# Editing a minibinder against the universal stress protein UspA

The target was UspA, a universal stress protein from Halobacteria, though the sequence used may cover only one domain. The binding site combined an exposed strand at its C-terminus, a neighboring hydrophobic patch and an acidic loop. The starting design was a minibinder of 85 residues.

Target sequence: MSNTIVITTDGSEYSESAAEVGFEIAEKMNAAVHVLSVGDTNLTQISSIGGGPPKTKDDVTEIAAGWAADLAATARAEGLEVEEVVRTGIPAREIADYAAEIDADMIVIGTAGRSGIERMVVGSVTNKVVRTAPAPVVTVRPDGTVDAA

Starting binder sequence: MRKITVKIIQGDGPIDKISLEKINDNHYVLRIEGEDIKLEAEIYLKGDGFKINDKISSSNDSLAKRVLKFVKTVAWLLFVFLPRN

Folding the sequences together gives this model.
């Protein structure tokens, strides 16, 4: 039975930096990587600035699929065994649920996301994953600091 | 060189205390205490991996499983990111 690591991406440079840490761990563990991106349904409930229609569930899922595909391609280019995973829903819930479904050994997630660096502390999605996930969470700060929780 | 920190799960979780003591570059001791669990794990880093010797007592099987996975995660972070002889 191989080890499994869930590595999450929201398409940001912060999640990409965190993923690099996850790839290094996965290489040493000889673990299968599950690249997970969640189409955030909170975005379907917000009108676009400029008056355009709200995003649909299909829209957010397609965006997440693109992010997962890009990161998975990078992981495969580094020689890792990769599962490409897309979910739609509340990000923290979907991440925790997926980790439970596969009995993951570890979740790797960045402390900052698309909301940017003006938040001086752990982002709300990451904080909720740390509090609720059934697997250990490795968080990666923008400065490269790695925390286990 | 990356900084590795170990945190207590936020909120009113089942863990009261956690500590990671460095004995030397190849040997760490991780201690976890909570209402339903007590663990002491010695983590020995080697050139191609690590070895964990642990003593665990727990009245909560799911918490024990989570804590044992946490110990392995800490060992992997120490092995992957910290210098050793």

All structures and binding effects described here were predicted by computer, and none was measured in a laboratory.

The binder's first strand paired with the target's backbone at Val146 and Ala148, while its helix lay across target Ile25, Met106, Pro136 and Val138. Each variant was made from the best design so far, called the parent sequence, and compared with it.

1. T5Y, I9L and R66G came first. Binder Thr5 had hydrogen-bonded to target Val146, Asp147 and Ala148, Ile9 had touched target Ala149, and Arg66 had rested on target Pro134 through Pro136. Given these edits, the binder was predicted to bind far worse. Leu9 gained contacts, but Tyr5 kept only the bond to target Val146, and Gly66 lost touch with the target. Glycine may also have loosened the helix.

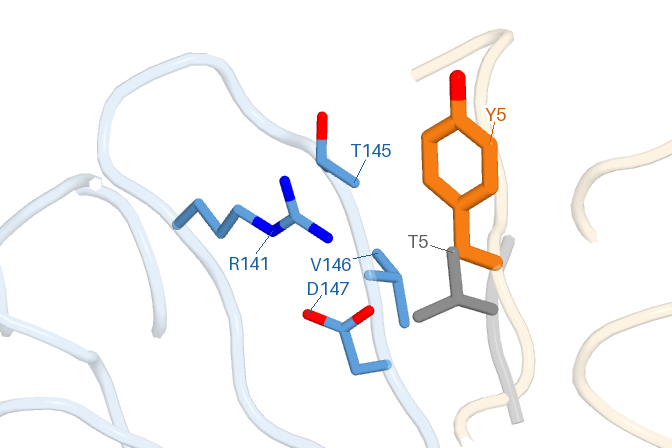
T5Y near target Arg141 and Thr145 through Asp147, with the old side chain gray, the new one orange and target residues blue. Only one of the repeated predictions is pictured each time, with dashes for its possible hydrogen bonds; the discussion ignores those that don't recur across predictions.

2. I9M came with K65L and K69Q. Binder Ile9 had touched target Ala149, and both lysines had formed salt bridges with target Asp103. For this variant, modelled association was strongly disfavored relative to the parent sequence. Met9 moved onto target Val130, Leu65 made no lasting contact, and Gln69 only grazed target Pro136. Leaving the acidic loop without a partner probably contributed.

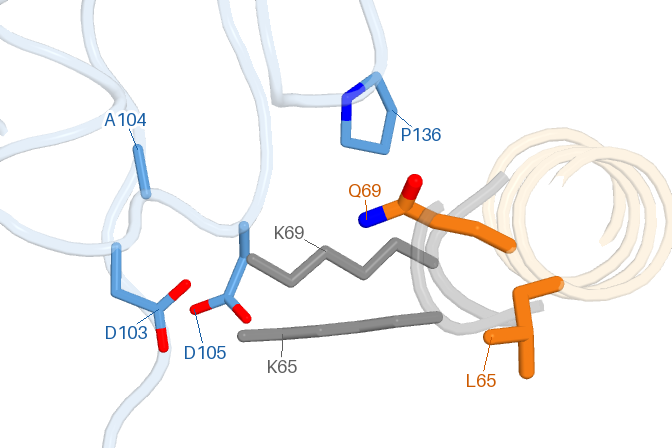
K69Q and K65L beside target Asp103, Ala104, Asp105 and Pro136.

3. I4M, G11A and L77Y changed binder Ile4, which lay against target Val146, the free Gly11, and Leu77, which nestled among target Ile25, Val138, Val146 and Ala148. Predicted affinity showed a steep decline from the parent sequence. No reliable bound arrangement emerged. Tyrosine may have been too large and polar for that hydrophobic pocket.

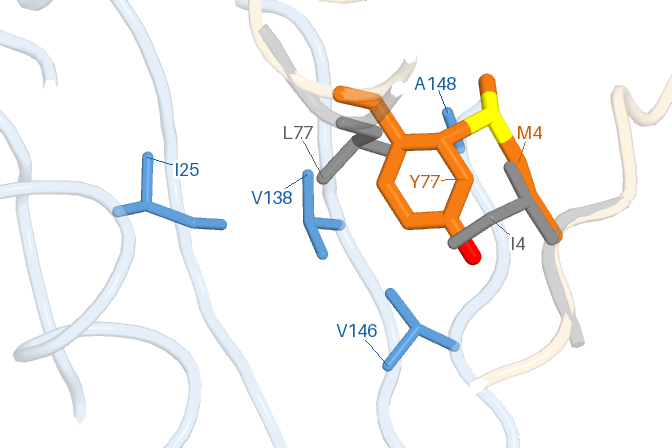
L77Y and I4M with target Ile25, Val138, Val146 and Ala148.

4. R2W, V6K and L77K replaced the same binder leucine, along with Arg2 and Val6, which only brushed the target. If tested, this variant was expected to come out far behind the parent sequence. The binder could not be placed with confidence. Burying a lysine's charge among hydrophobic side chains is costly, which made L77K a plausible cause.

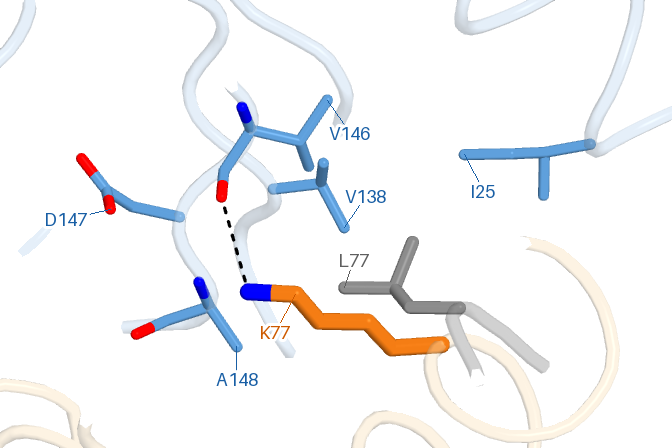
L77K with target Ile25, Val138 and Val146 through Ala148.

5. K3R, F70M and V74F followed. Binder Lys3 had bonded through its backbone to target Val146, Phe70 had covered target Pro136, Ala148 and Ala149, and Val74 had just reached that same Ala148. With these edits, the binder was predicted to bind much more weakly. Arg3 kept the backbone bond, while Met70 gave up target Ala148 and Phe74 took it over. The aromatic ring may have fitted less well in its new place.

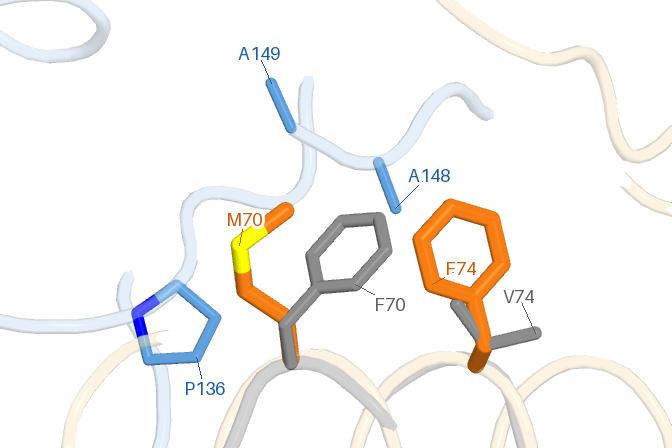
F70M and V74F near target Pro136, Ala148 and Ala149.

6. T5W, G11Y and K65R altered the binder's strand-pairing Thr5, its free Gly11, and Lys65, a partner of target Asp103. Computed association was about on par with the parent sequence, which was retained. Arg65 preserved the salt bridge, Tyr11 found no partner, and Trp5 bonded only to target Val146. Variant 1 had lost the same Thr5 bonds, suggesting that they did not account for its decline.

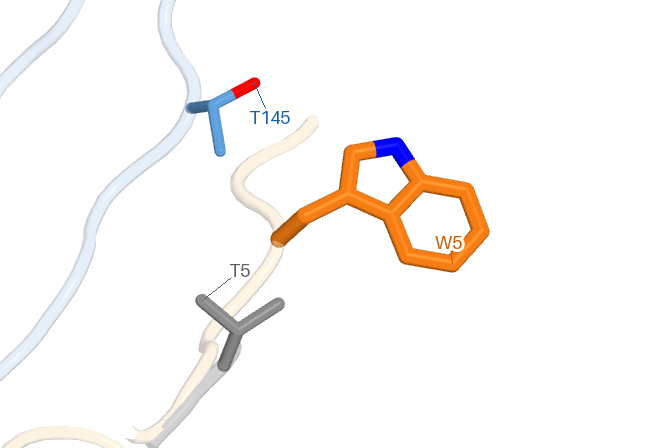
T5W near target Thr145, with the old binder laid onto the new pose.

7. Q10P, G11N and F81L changed binder Gln10, which skimmed target Arg131, the free Gly11, and Phe81, which sat on target Val21, Glu24 and Ile25. Predicted affinity showed no real departure from the parent sequence, and the edits were dropped. Leu81 traded target Ile25 for Val146, while binder Val80 picked up Ile25. That sharing of the hydrophobic surface may have compensated for the smaller side chain.

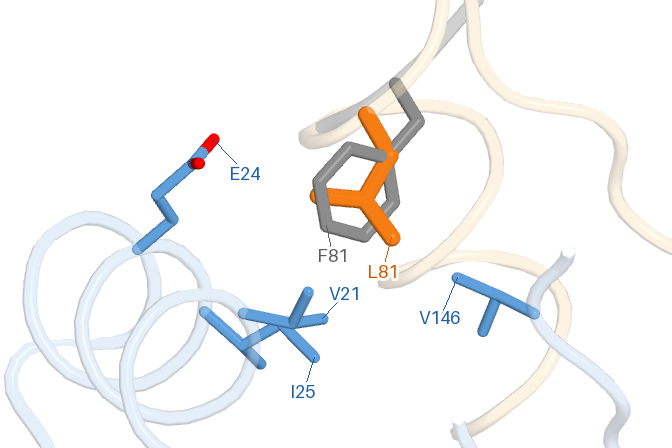
F81L among target Val21, Glu24, Ile25 and Val146.

8. K3P, I4M and K7F came next. Binder Lys3 and Ile4 had contacted target Val146, and Lys7 had formed a salt bridge with target Asp147, close to the target's positive Arg141. In a test, this variant was expected to finish behind the parent sequence. Pro3 and Met4 kept the old contacts, and Phe7 lay on target Asp147 and Ala149. Losing the salt bridge perhaps outweighed any relief from charge repulsion.

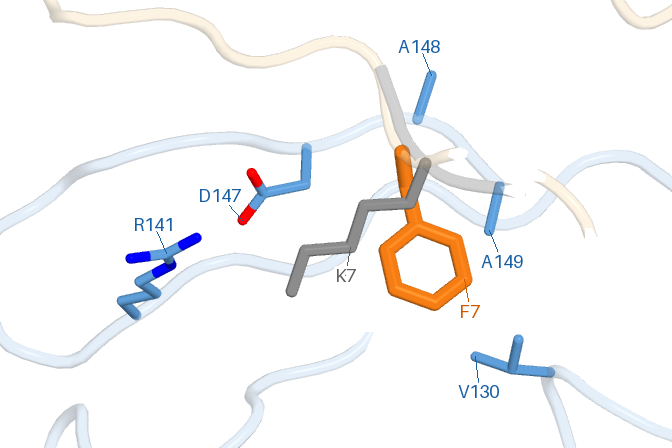
K7F with target Val130, Arg141 and Asp147 through Ala149.

9. M1E, G11P and K65Y replaced binder Met1 and Gly11, both without steady contacts, and Lys65, which paired with target Asp103. Given these edits, the binder was predicted to bind better, and it became the parent sequence. Tyr65 both hydrogen-bonded to that aspartate and leaned against it, Pro11 grazed target Arg131, and Glu1 stayed free. The tyrosine's added surface or a stiffer loop could have helped, though neither was tried alone.

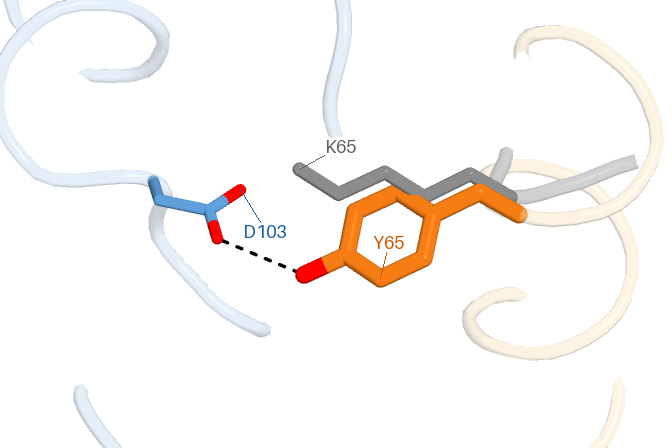
K65Y beside target Asp103.

10. R2Y, I9P and G47E were made in the new parent sequence. Binder Arg2 had only glancing contacts, Ile9 touched target Val130 and Ala149, and Gly47 had no steady partner. Modelled association was heavily disfavored. Tyr2 settled against target Ser17, Glu20, Val21 and Val140, and Pro9 against target Pro134 and Ala135. The binder shifted and lost its backbone bonds to target Val146, so the new contacts seemed to come at the expense of strand pairing.

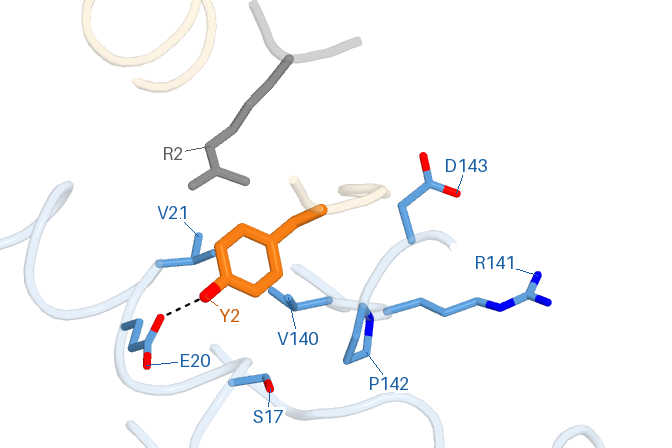
R2Y near target Ser17, Glu20, Val21 and Val140, with the old binder laid onto the new pose.

11. R2L, Y65M and T73L changed the binder's loosely held Arg2, its Tyr65 on target Asp103, and its Thr73 on target Met106 and Pro136. Computed affinity fell sharply from that of the parent sequence. Leu2 reached target Val146 and Leu73 added target Val137, Val138 and Ala148, but Met65 let go of the aspartate. The extra packing apparently could not offset that loss, or the leucine crowded the interface.

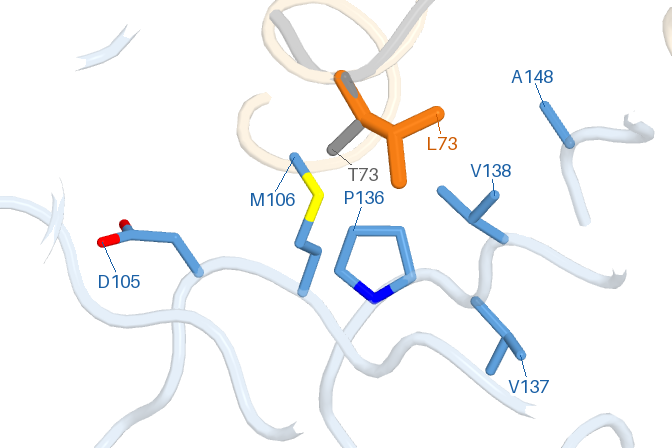
T73L with target Met106, Pro136, Val137, Val138 and Ala148.

12. I9L, V74K and L77M replaced binder Ile9 on target Val130 and Ala149, Val74 near target Ala148, and Leu77 in the hydrophobic pocket. If tested, the variant was expected to trail the parent sequence by a wide margin. Leu9 kept only target Val130, Lys74 found no partner, and Met77 exchanged target Val146 for Met106. The binder moved and lost its backbone bonds to target Ala148, a likely source of the decline.

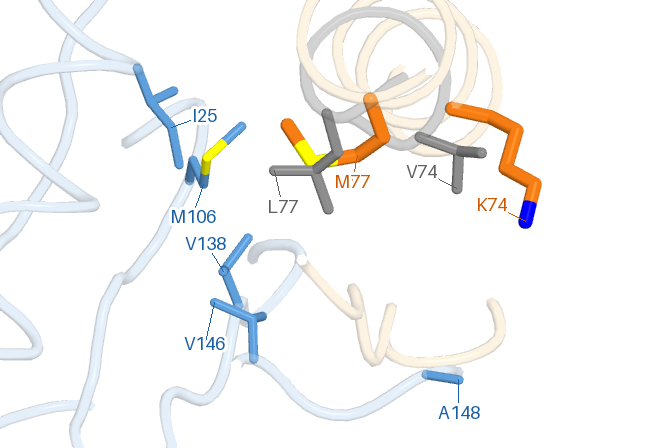
L77M and V74K with target Ile25, Met106, Val138, Val146 and Ala148.

13. I9V, Q10K and P11G rewrote a binder loop. Ile9 had touched target Val130 and Ala149, Gln10 had bonded to the backbone of target Arg131, and Pro11 had brushed that arginine. With these edits, the binder was predicted to bind about as well, and the parent sequence stayed. Only faint contacts from Val9 remained at these positions. This suggested that the loop's contacts mattered little, and that Pro11 was not essential to the gain in variant 9.

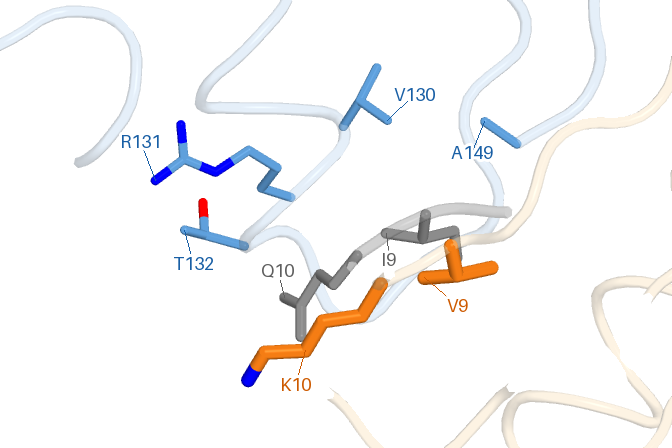
I9V and Q10K near target Val130, Arg131, Thr132 and Ala149.

14. R2L, P11L and T73N altered the binder's lightly engaged Arg2 and Pro11, plus Thr73 on target Met106 and Pro136. For this variant, predicted association was far less favorable than for the parent sequence. There was no trustworthy pose from which to read contacts. Asparagine is more polar than threonine and lacks its methyl group, so it may have suited this nonpolar spot poorly.

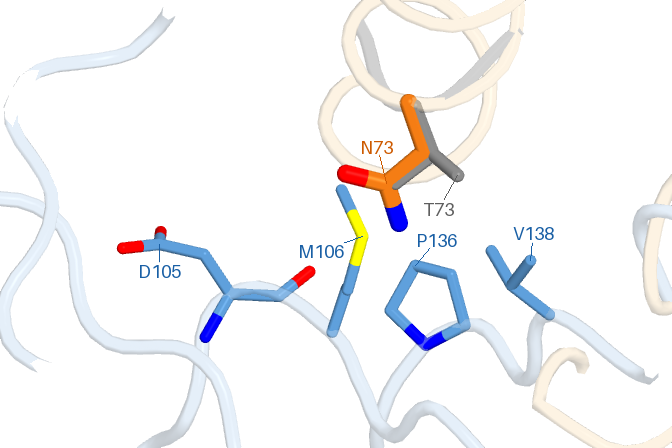
T73N with target Asp105, Met106, Pro136 and Val138, the variant laid onto the earlier design's pose.

15. K3W, K7Y and L77I changed binder Lys3 and Lys7, backbone partners of target Val146 and Ala148, and the pocket residue Leu77. Modelled affinity showed a large drop from the parent sequence. The binder shifted, with Trp3 lying along target Thr145 through Asp147, Tyr7 bonding to target Val137, and Ile77 keeping only target Val138. Altered strand pairing and a poorly filled pocket were both plausible causes.

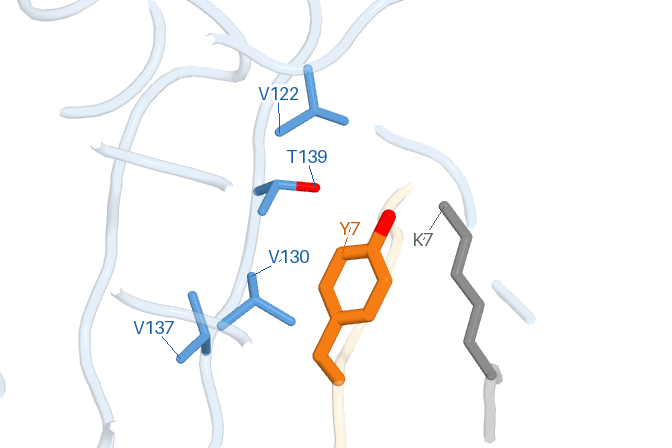
K7Y near target Val122, Val130, Val137 and Thr139, with the old binder laid onto the new pose.

16. R2I, V6L and F81W replaced binder Arg2 and Val6, both at the fringe of the interface, and Phe81 on target Val21, Glu24 and Ile25. In a test, the variant was expected to land far behind the parent sequence. Trp81 kept the same partners, and Ile2 and Leu6 added none. Binder Lys3 lost its bond to target Val146 and Ile9 left target Val130, but these changes did not clearly explain so large a fall.

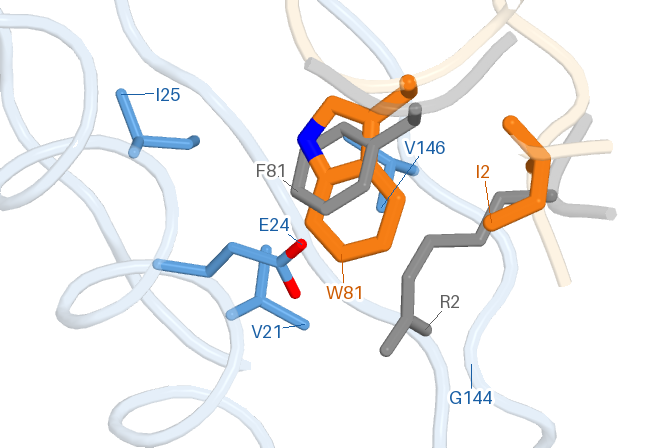
F81W and R2I with target Val21, Glu24, Ile25, Gly144 and Val146.

17. I9P, L39V and V80I changed binder Ile9 on target Val130 and Ala149, Leu39, which had no steady target contact, and Val80 on target Glu24 and Lys28. Given these edits, the binder was predicted to bind better, and they were kept. Pro9 held target Val130, Val39 stayed out of contact, and Ile80 lay on target Ile25 and Lys28. Isoleucine's longer reach onto the hydrophobic patch may have helped, although no edit was isolated. I9P had also appeared in variant 10, so its effect could not be judged apart from its companions.

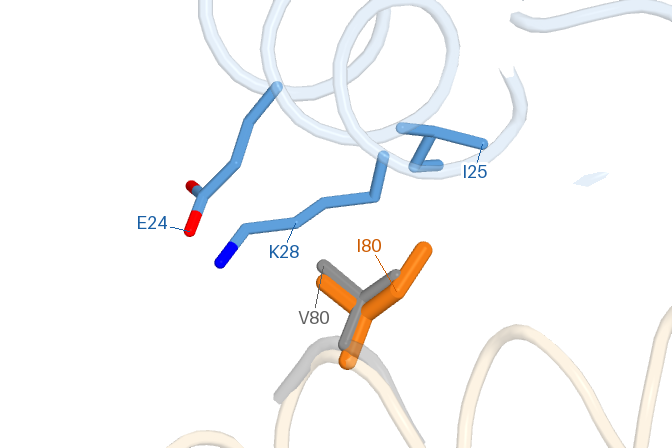
V80I beside target Glu24, Ile25 and Lys28.

Variant 17 was the best design overall, carrying M1E, I9P, G11P, L39V, K65Y and V80I. It was predicted to bind far better than the starting design, and its interface was modelled with confidence.

Final binder sequence: ERKITVKIPQPDGPIDKISLEKINDNHYVLRIEGEDIKVEAEIYLKGDGFKINDKISSSNDSLAYRVLKFVKTVAWLLFIFLPRN

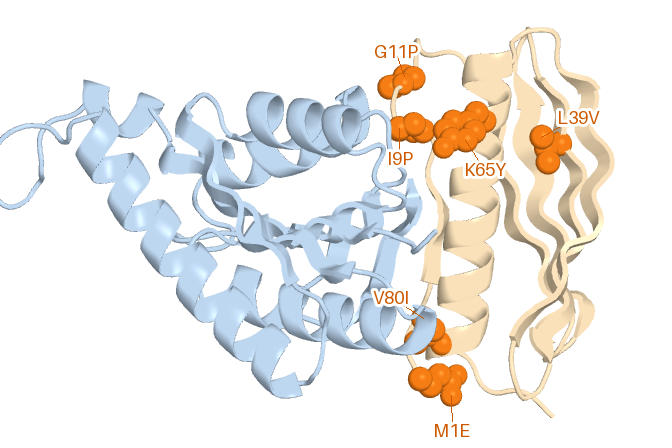
The final complex, with the target pale blue, the binder pale orange and side chains that differ from the start shown as orange spheres.

The predictions favored a binder whose positions 3, 5 and 7 kept their backbone bonds to target Val146 and Ala148, with a lysine at 7 facing target Asp147. At target Asp103 they favored polar partners: binder Lys69, together with tyrosine at 65 in the best designs.

Along the binder's helix, they favored Phe70 and the small Thr73 over target Pro136, Trp76 on target Lys28 and Met29, and leucine at 77 in the hydrophobic pocket. Isoleucine at 80 and phenylalanine at 81 completed that face, with leucine also tolerated at 81. Since edits always came in groups, the warnings are inferences, but every variant that replaced binder Arg2, Thr73, Val74 or Leu77 was predicted to bind far worse. The predictions also argued against glycine at helix position 66, against leaving target Asp103 unpaired, and against gaining side-chain contacts at the cost of strand pairing.